# Mutating a nanobody against Capnocytophaga NlpE

The target was the copper resistance protein NlpE from Capnocytophaga.

Target sequence: MKKILLASVALVLASCGDKAPYEGTYEGTFPCADCDGINVNLTIGKDTYTSEEVMNELTDEDNGKVSYDAQNKVLTLTSEKENGKIQQYQVKEDGSIVFLDEGKEITGTLASYYILKKK

Starting nanobody, numbered sequentially: QVQLVESGGGLVQAEGSLRLSCLVSGDTLSRHDMGWYRQAPGKQREFVARIEIDGSTNYADSVRGRFTISKDNSKKTLYLQMGSLQPEDTAVYYCRLLSYPIYWGQGTQVTVSS

Folding the sequences together gives this model.
């Protein structure tokens, strides 16, 4: 075996006892241009996330770093698998998160489809 | 794959008109909101106009009354009719599909000379 597997930071045995308000698992279905929708499952920890996107029964997995702007309640997810690609979400009072396109909520007919609800 | 191909840009004199087109692959034009954005040199890209699935439109204040967004689902084409053009309208104009992921065209240059 000549390949080195980098063990992901396994474990966090101890959370500090205070969870950040954005931590949790979120689900939704984003609009898809050439399919019926992309099912999203997004698990956000304090400093890292994992995600699963399912389109036409094909699963795409991602993971990376989380940063949180507490003043504006904006999450920034930076992918470790996609060359630092960034996604941003607005945390809402009801605990849901809303996808941000270049820092702004999507408006128009399909705006509600960009909401991920907390489980 | 989704493709967006803009055309119709060029050089035009102030007070002139241009019509931009954006050819959209598949039937995505009927299933998603579409928009036009523009970017002038040294500035951030800005919203110009949006047309929704049902044909409802929205415009930036700077172009309202001068520009008209429209679409023809059977031709799979989004349009921007630009009238009363001023030098300040000089920019690269981008077609945009509001889906996930969000798609941008490559842009078409509009230059308005005085």

All structures and binding effects here were computed, and would need confirming by experiment.

## 1. Asp33Ser + Ser99Thr

The binder's Asp33 (CDR1) and Ser99 (CDR3) had no known partners, because the starting design could not be placed reliably on the target. Carrying both mutations, the binder formed a weaker predicted interaction, so the starting design was kept. The mutant's position was also uncertain, leaving no contacts to explain the result.

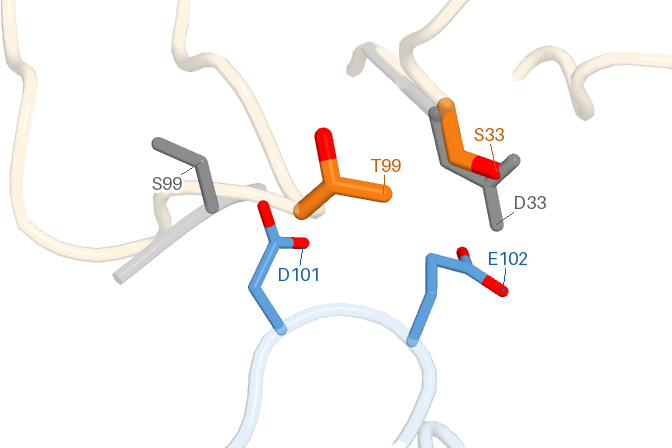
Asp33Ser + Ser99Thr near target Asp101 and Glu102, with the old binder overlaid on the new pose, old side chains gray, new ones orange and target residues blue. Dashes in these pictures mark polar contacts in a single prediction; the text goes by what most predictions agree on, which may be fewer bonds.

## 2. Leu98Ile

The binder's Leu98, in CDR3, likewise had no assignable contacts. Adding Leu98Ile was expected to tighten binding, and this became the best design so far. A credible pose emerged, with Ile98 against the target's Ile106. Isoleucine branches closer to the backbone than leucine, which may have steadied the loop while supplying a hydrophobic contact.

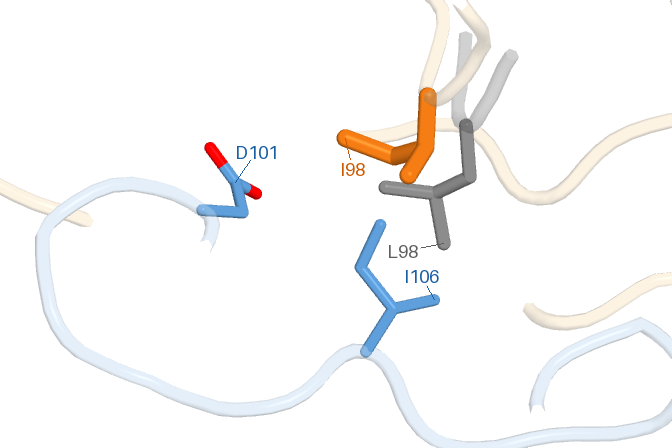
Leu98Ile beside target Asp101 and Ile106.

## 3. Leu97Glu + Tyr103Ile

In CDR3, Leu97 grazed the target's Ala33, and Tyr103 grazed its Ala33 and Asp34. The computed result was weaker binding, and the pair was dropped. The pose became uncertain. A new negative charge near the target's Asp34 may have been unwelcome, though losing the aromatic ring could also have mattered.

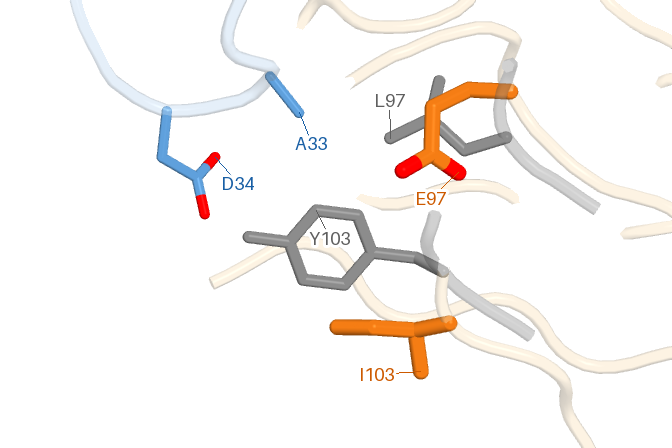
Leu97Glu + Tyr103Ile with target Ala33 and Asp34.

## 4. Tyr100Phe

Tyr100, in CDR3, nestled among the target's Phe30, Ile38, Glu53, Gln87 and Phe99. It hydrogen-bonded to Glu53 and Gln87, and made a backbone-to-backbone hydrogen bond with target Pro31. For the binder carrying Tyr100Phe, predicted association was disfavored, so tyrosine stayed.

Phenylalanine kept the hydrophobic packing and the Pro31 bond and reached target Tyr114, but lost Glu53 and Gln87. This pocket apparently rewarded a ring that could also donate a hydrogen bond.

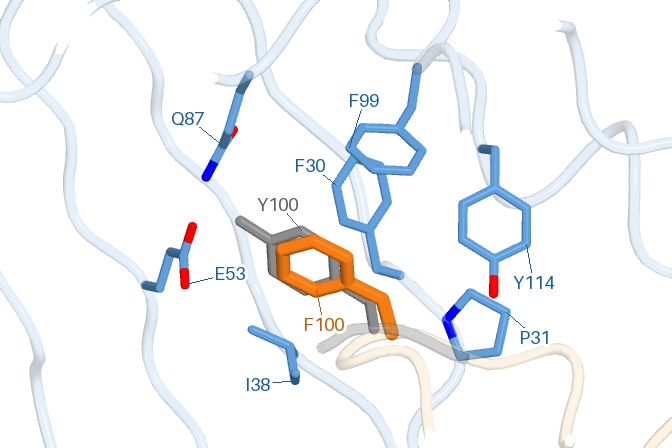
Tyr100Phe among target Phe30, Pro31, Ile38, Glu53, Gln87, Phe99 and Tyr114.

## 5. His32Phe + Ser56Asp + Tyr100Trp

His32, in CDR1, lay against target Pro31 and Ala33 and hydrogen-bonded to the backbone of target Cys32. Ser56, in CDR2, had no stable partner, and Tyr100 filled the pocket. Carrying these mutations, the binder formed a stronger modelled interaction, and all three were carried forward.

Phe32 traded the hydrogen bond for broader packing across the target's Pro31, Cys32, Ala33 and Leu110. Trp100 kept the pocket packing and the bonds to Pro31 and Glu53, though not the bond to Gln87. Asp56 made no lasting contact. Better nonpolar coverage was a plausible cause, but the credit could not be divided.

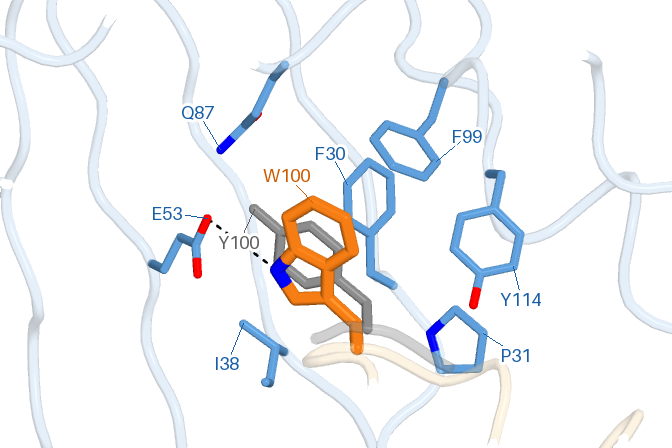
Tyr100Trp among target Phe30, Pro31, Ile38, Glu53, Gln87 and Phe99.

## 6. Arg31Leu + Leu97Phe

Arg31, in CDR1, hydrogen-bonded to the backbone of target Ala33, which the binder's Leu97 only brushed. Adding the pair was predicted to weaken binding greatly, and it was discarded. Phe97 settled against Ala33, but Leu31 found no steady partner and the binder's Phe32 lost target Pro31. New framework and CDR2 contacts with target Asp101 and Lys104 apparently did not compensate for the disturbed CDR1.

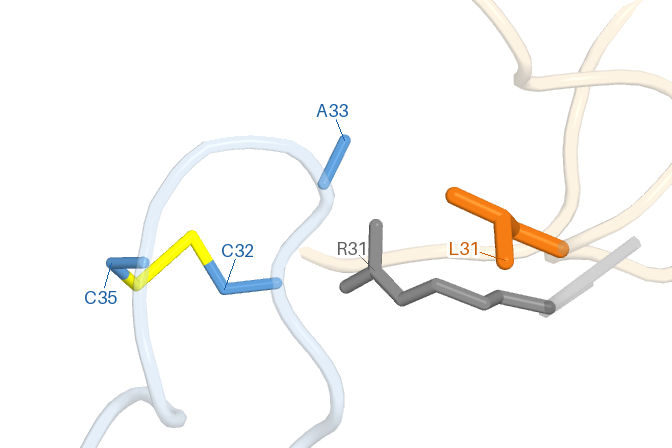
Arg31Leu near target Cys32, Ala33 and Cys35.

## 7. Phe32Tyr + Arg50Tyr + Arg96Thr

Phe32 covered target Pro31 through Ala33, plus Leu110. Arg50 (CDR2) had no consistent contact, while Arg96 (CDR3) formed a salt bridge with target Asp101. Computed binding was much weaker, and none of the three was kept.

The binder shifted on the target. Tyr50 reached Leu110, but Tyr32 held only Ala33 and Thr96 lost the salt bridge. Either loss could have loosened the original pose.

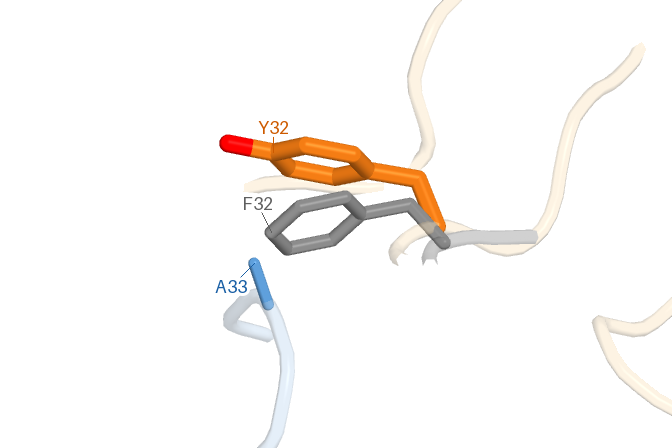
Phe32Tyr beside target Ala33, with the old binder overlaid on the new pose.

## 8. Ser99Arg

The binder's Ser99 lightly touched target Pro31, Ala33 and Tyr114. With Ser99Arg, modelled association was strongly disfavored relative to the best design so far, so serine remained. No reliable pose survived. A long, charged side chain probably could not fit right beside the pocket-filling Trp100.

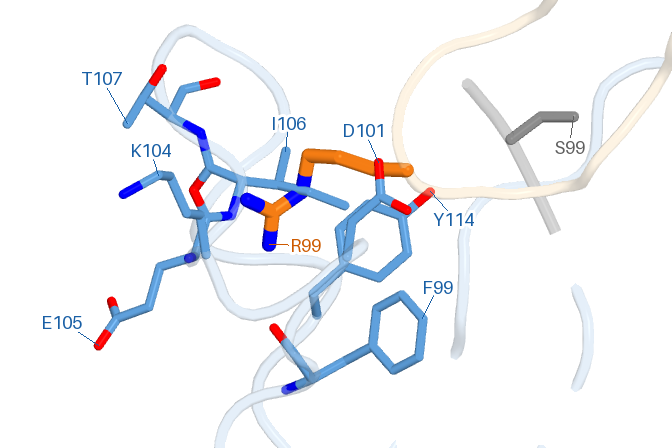
Ser99Arg overlaid on the earlier design's pose, near target Phe99, Asp101, Ile106 and Tyr114.

## 9. Phe32Met + Ser99Ala

Phe32 rested on the target's Pro31 loop and Leu110, with the binder's Ser99 at the edge of that loop. Carrying both mutations, the binder formed a weaker predicted interaction, and they were set aside.

Met32 kept the loop but missed Leu110. Ala99 packed against target Ala33, and its backbone bonded to target Tyr114. Flexible methionine may have been a poor substitute for a flat ring, although the alanine's effect was not separated.

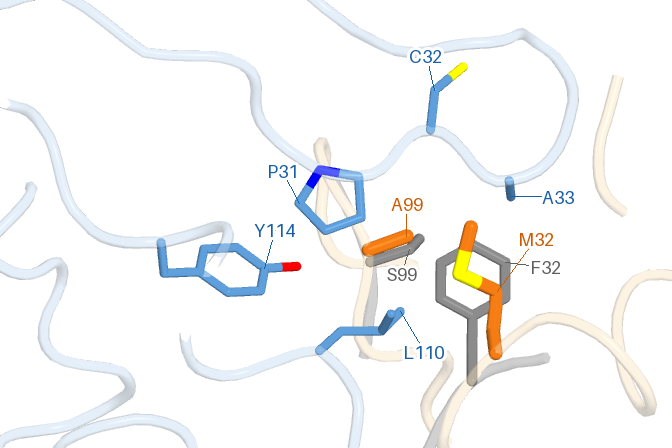
Phe32Met + Ser99Ala with target Pro31, Cys32, Ala33, Leu110 and Tyr114.

## 10. Arg31Tyr + Trp100Leu

Arg31 bonded to the backbone of target Ala33, and Trp100 occupied the pocket while bonding to target Glu53. Adding these mutations was expected to make binding far weaker, so both were rejected. The binder could no longer be placed with confidence. Leucine has neither tryptophan's bulk nor its hydrogen-bond donor, a likely cost, though Arg31Tyr may have contributed.

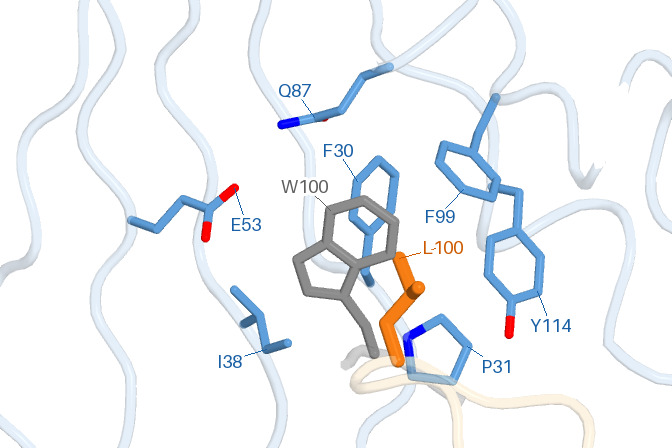
Trp100Leu among target Phe30, Pro31, Ile38, Glu53, Gln87 and Phe99.

## 11. Arg31Lys + Asp33Glu

Along with Arg31's bond to target Ala33, CDR1 made a faint contact between its Asp33 and target Thr107. The calculation gave weaker binding, and the pair was not retained. Lys31 lost the bond and merely skimmed target Leu110, while Glu33 skimmed Ile106 through Gly108 and Leu110. Both charges were preserved, which suggested that side-chain shape and reach mattered.

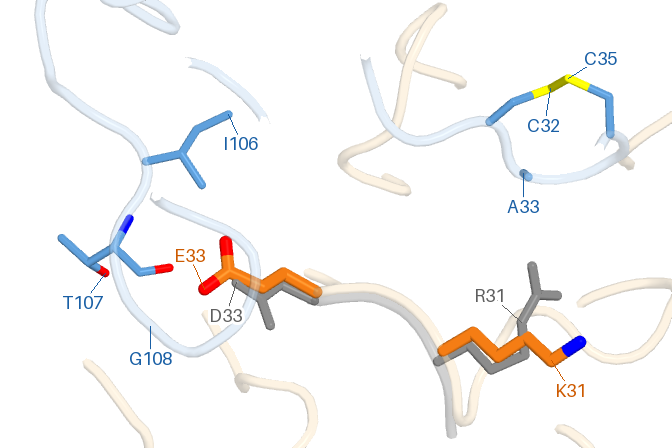
Arg31Lys + Asp33Glu near target Cys32, Ala33, Cys35, Ile106, Thr107 and Gly108.

## 12. Arg50Ser

The binder's Arg50 had no stable partner on the target. For the binder carrying Arg50Ser, predicted association was favored, making it the best design so far. Ser50 made no steady contact either, though the framework's Val2 gained packing against target Ala33. The contacts did not really explain the gain, but removing a bulky, unpaired charge may have let the binder settle.

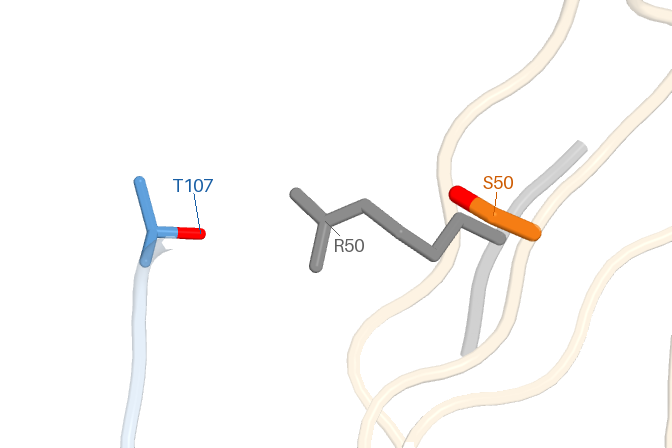
Arg50Ser near target Thr107.

## 13. Phe32Ile + Ile98Val + Tyr103Phe

Phe32 spanned the target's Pro31 loop and Leu110, Ile98 leaned on target Ile106, and Tyr103 brushed target Ala33 and Asp34. Carrying all three mutations, the binder formed a much weaker modelled interaction, and they were dropped.

Ile32 lost Leu110, Val98 kept Ile106 and added target Tyr114, and Phe103 lost steady contact. The framework's Tyr37 also let go of target Glu102. Trimming several side chains at once may have loosened the fit.

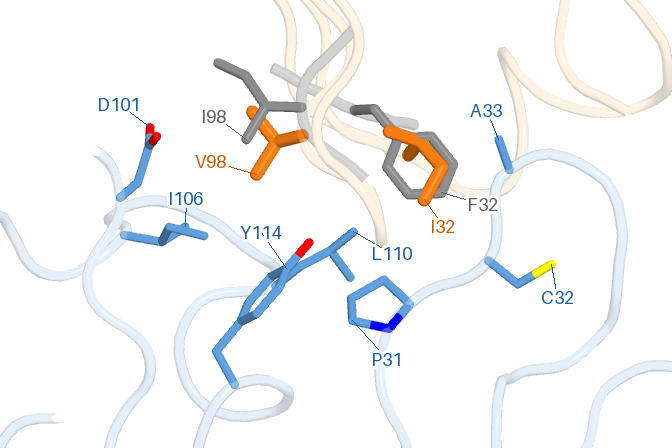
Phe32Ile + Ile98Val with target Pro31, Cys32, Ala33, Ile106, Leu110 and Tyr114.

## 14. Phe32Leu

Here the binder's Phe32, lying across target Pro31, Cys32, Ala33 and Leu110, was changed alone. Adding Phe32Leu was predicted to weaken binding sharply, so phenylalanine stayed. Leu32 kept Ala33 and Leu110 but lost Pro31 and Cys32, and the binder's Tyr37 again lost target Glu102. Hydrophobicity alone seemed insufficient, with the ring's broad face probably needed to cover the loop.

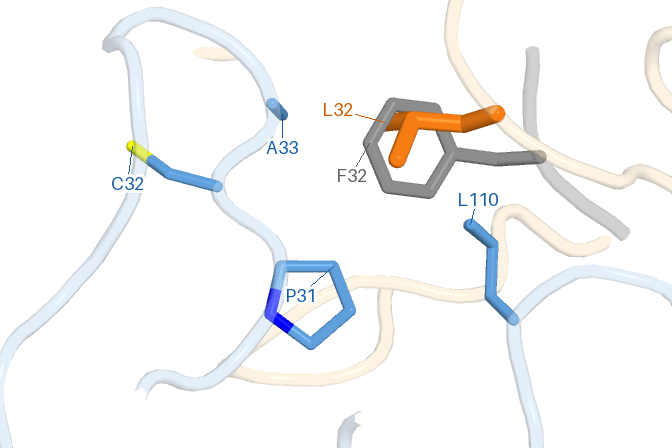
Phe32Leu beside target Pro31, Cys32, Ala33 and Leu110.

## 15. Trp100Tyr + Tyr103Leu

Trp100 sat in the pocket, and Tyr103 lay at the fringe by target Ala33 and Asp34. Computed binding was weaker, and neither mutation was kept. Tyr100 still packed in the pocket and bonded to target Glu53 and Gln87, but Leu103 had no steady contact and the binder's Tyr37 lost target Glu102. With the pocket bonds satisfied, the cost may have come from the smaller ring or from position 103.

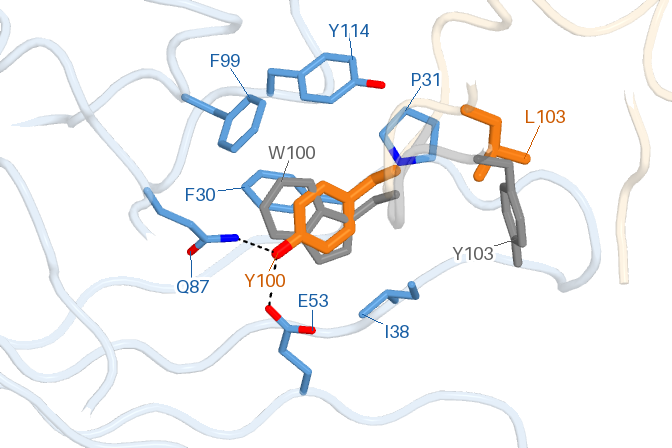
Trp100Tyr + Tyr103Leu, with target Phe30, Pro31, Ile38, Glu53, Gln87 and Phe99.

## 16. Arg96Asn + Tyr103Leu

In the best design so far, Arg96 formed salt bridges with target Asp101 and Glu102, while Tyr103 only grazed target Ala33 and Asp34. For this mutant, predicted association was heavily disfavored, and it was discarded. It had no dependable pose. Losing the charge pairing was the likelier cause, though the two mutations were confounded.

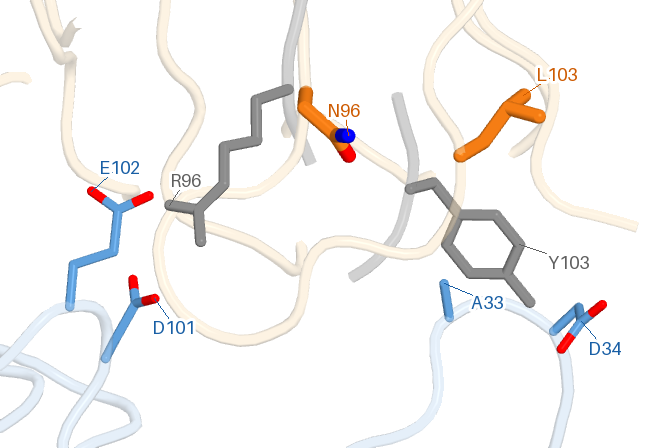
Arg96Asn + Tyr103Leu overlaid on the earlier design's pose, with target Ala33, Asp34, Asp101 and Glu102.

## 17. Arg96Asn

This mutant changed only Arg96, the binder's partner for target Asp101 and Glu102. Carrying Arg96Asn, the binder formed a far weaker predicted interaction, so arginine remained. The pose again became uncertain, showing that this mutation sufficed without Tyr103Leu. Short, neutral asparagine presumably could not replace a long positive side chain between the acids.

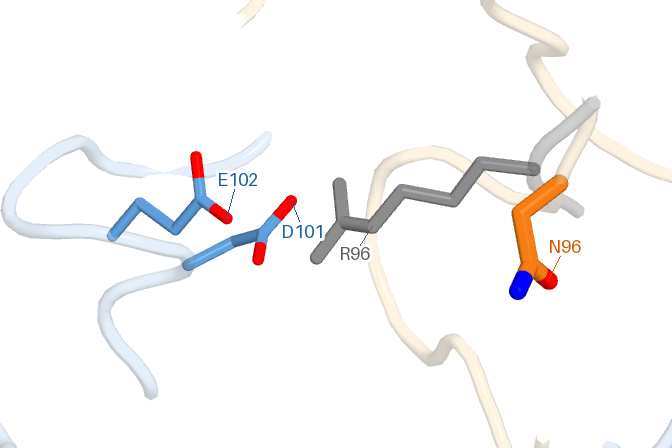
Arg96Asn overlaid on the earlier design's pose, beside target Asp101 and Glu102.

## 18. Phe32Tyr

The binder's Phe32, on the target's Pro31 loop and Leu110, gained just a hydroxyl. Adding Phe32Tyr was expected to make binding much weaker, and it was rejected. The mutant could not be placed reliably. This largely nonpolar patch may have offered the hydroxyl neither room nor a partner.

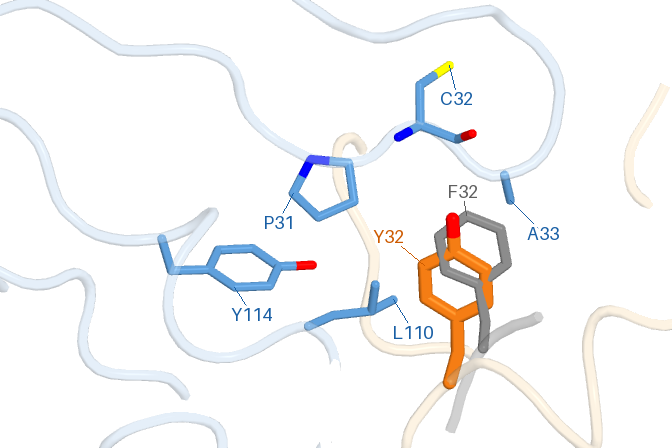
Phe32Tyr with target Pro31, Cys32, Ala33, Leu110 and Tyr114.

## 19. Thr28Leu + Glu52Asn

Thr28, in CDR1, just reached target Ala33, and Glu52, in CDR2, hydrogen-bonded to target Thr107. The computed result was tighter binding, and both mutations were kept.

Leu28 packed against Ala33, while Asn52 only brushed Thr107 and Gly108. The binder's Asp54 gained hydrogen bonds to target Thr109, and its Tyr103 now packed on Ala33 too. These gains apparently outweighed losses that included Arg31's bond to Ala33 and Phe32's contact with Leu110. Neither mutation was tested alone.

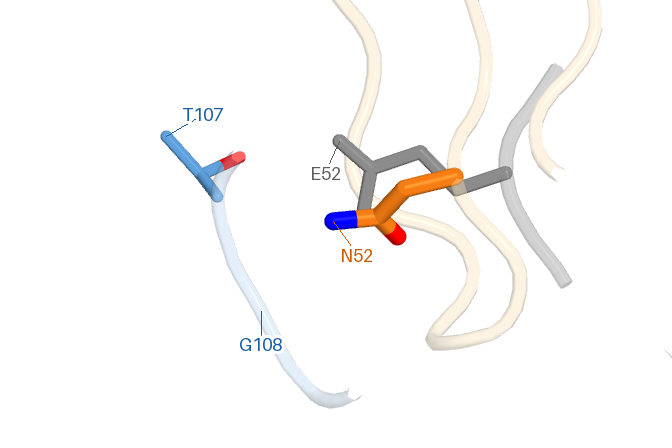
Glu52Asn beside target Thr107 and Gly108.

## What this target wants

The best design overall combined Thr28Leu, His32Phe, Arg50Ser, Glu52Asn, Ser56Asp, Leu98Ile and Tyr100Trp. It had a confidently modelled interface and was predicted to bind far better than the start.

Final nanobody: QVQLVESGGGLVQAEGSLRLSCLVSGDLLSRFDMGWYRQAPGKQREFVASINIDGDTNYADSVRGRFTISKDNSKKTLYLQMGSLQPEDTAVYYCRLISWPIYWGQGTQVTVSS

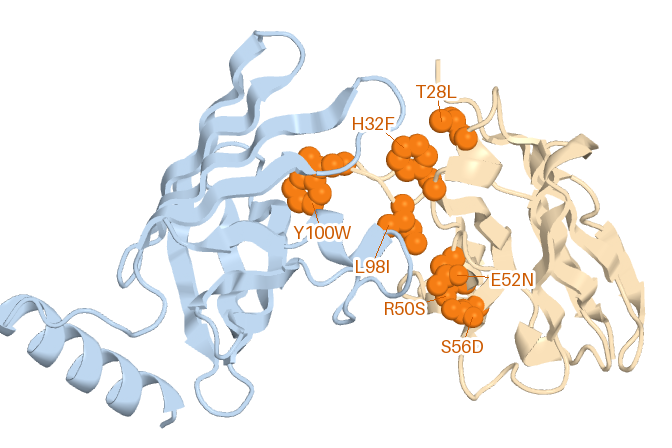
The final complex, with the target pale blue, the binder pale orange and side chains that differ from the start as orange spheres.

The predictions favored three main anchors on the binder. Position 100 suited a large aromatic with a hydrogen-bond donor, with tryptophan packing among target Phe30, Ile38, Gln87 and Phe99 and bonding to Glu53. Position 32 suited phenylalanine, laid across target Pro31, Cys32 and Ala33. Position 96 suited arginine, paired with target Asp101 and Glu102.

Around these, the binder's Val2, Leu28 and Tyr103 enclosed target Ala33, with Tyr103 also bonding to target Asp34. The binder's Tyr37 rested on target Glu102, and its Ile53 and Asp54 held the target's Thr109 loop. Isoleucine was preferred to leucine at binder position 98, and serine to arginine at 50.

The predictions argued against neutralizing binder position 96, putting tyrosine or an aliphatic residue at 32, removing the donor at 100, or crowding 99 with arginine. Mutants that replaced Arg31 or Tyr103 also fared worse, although always alongside other mutations.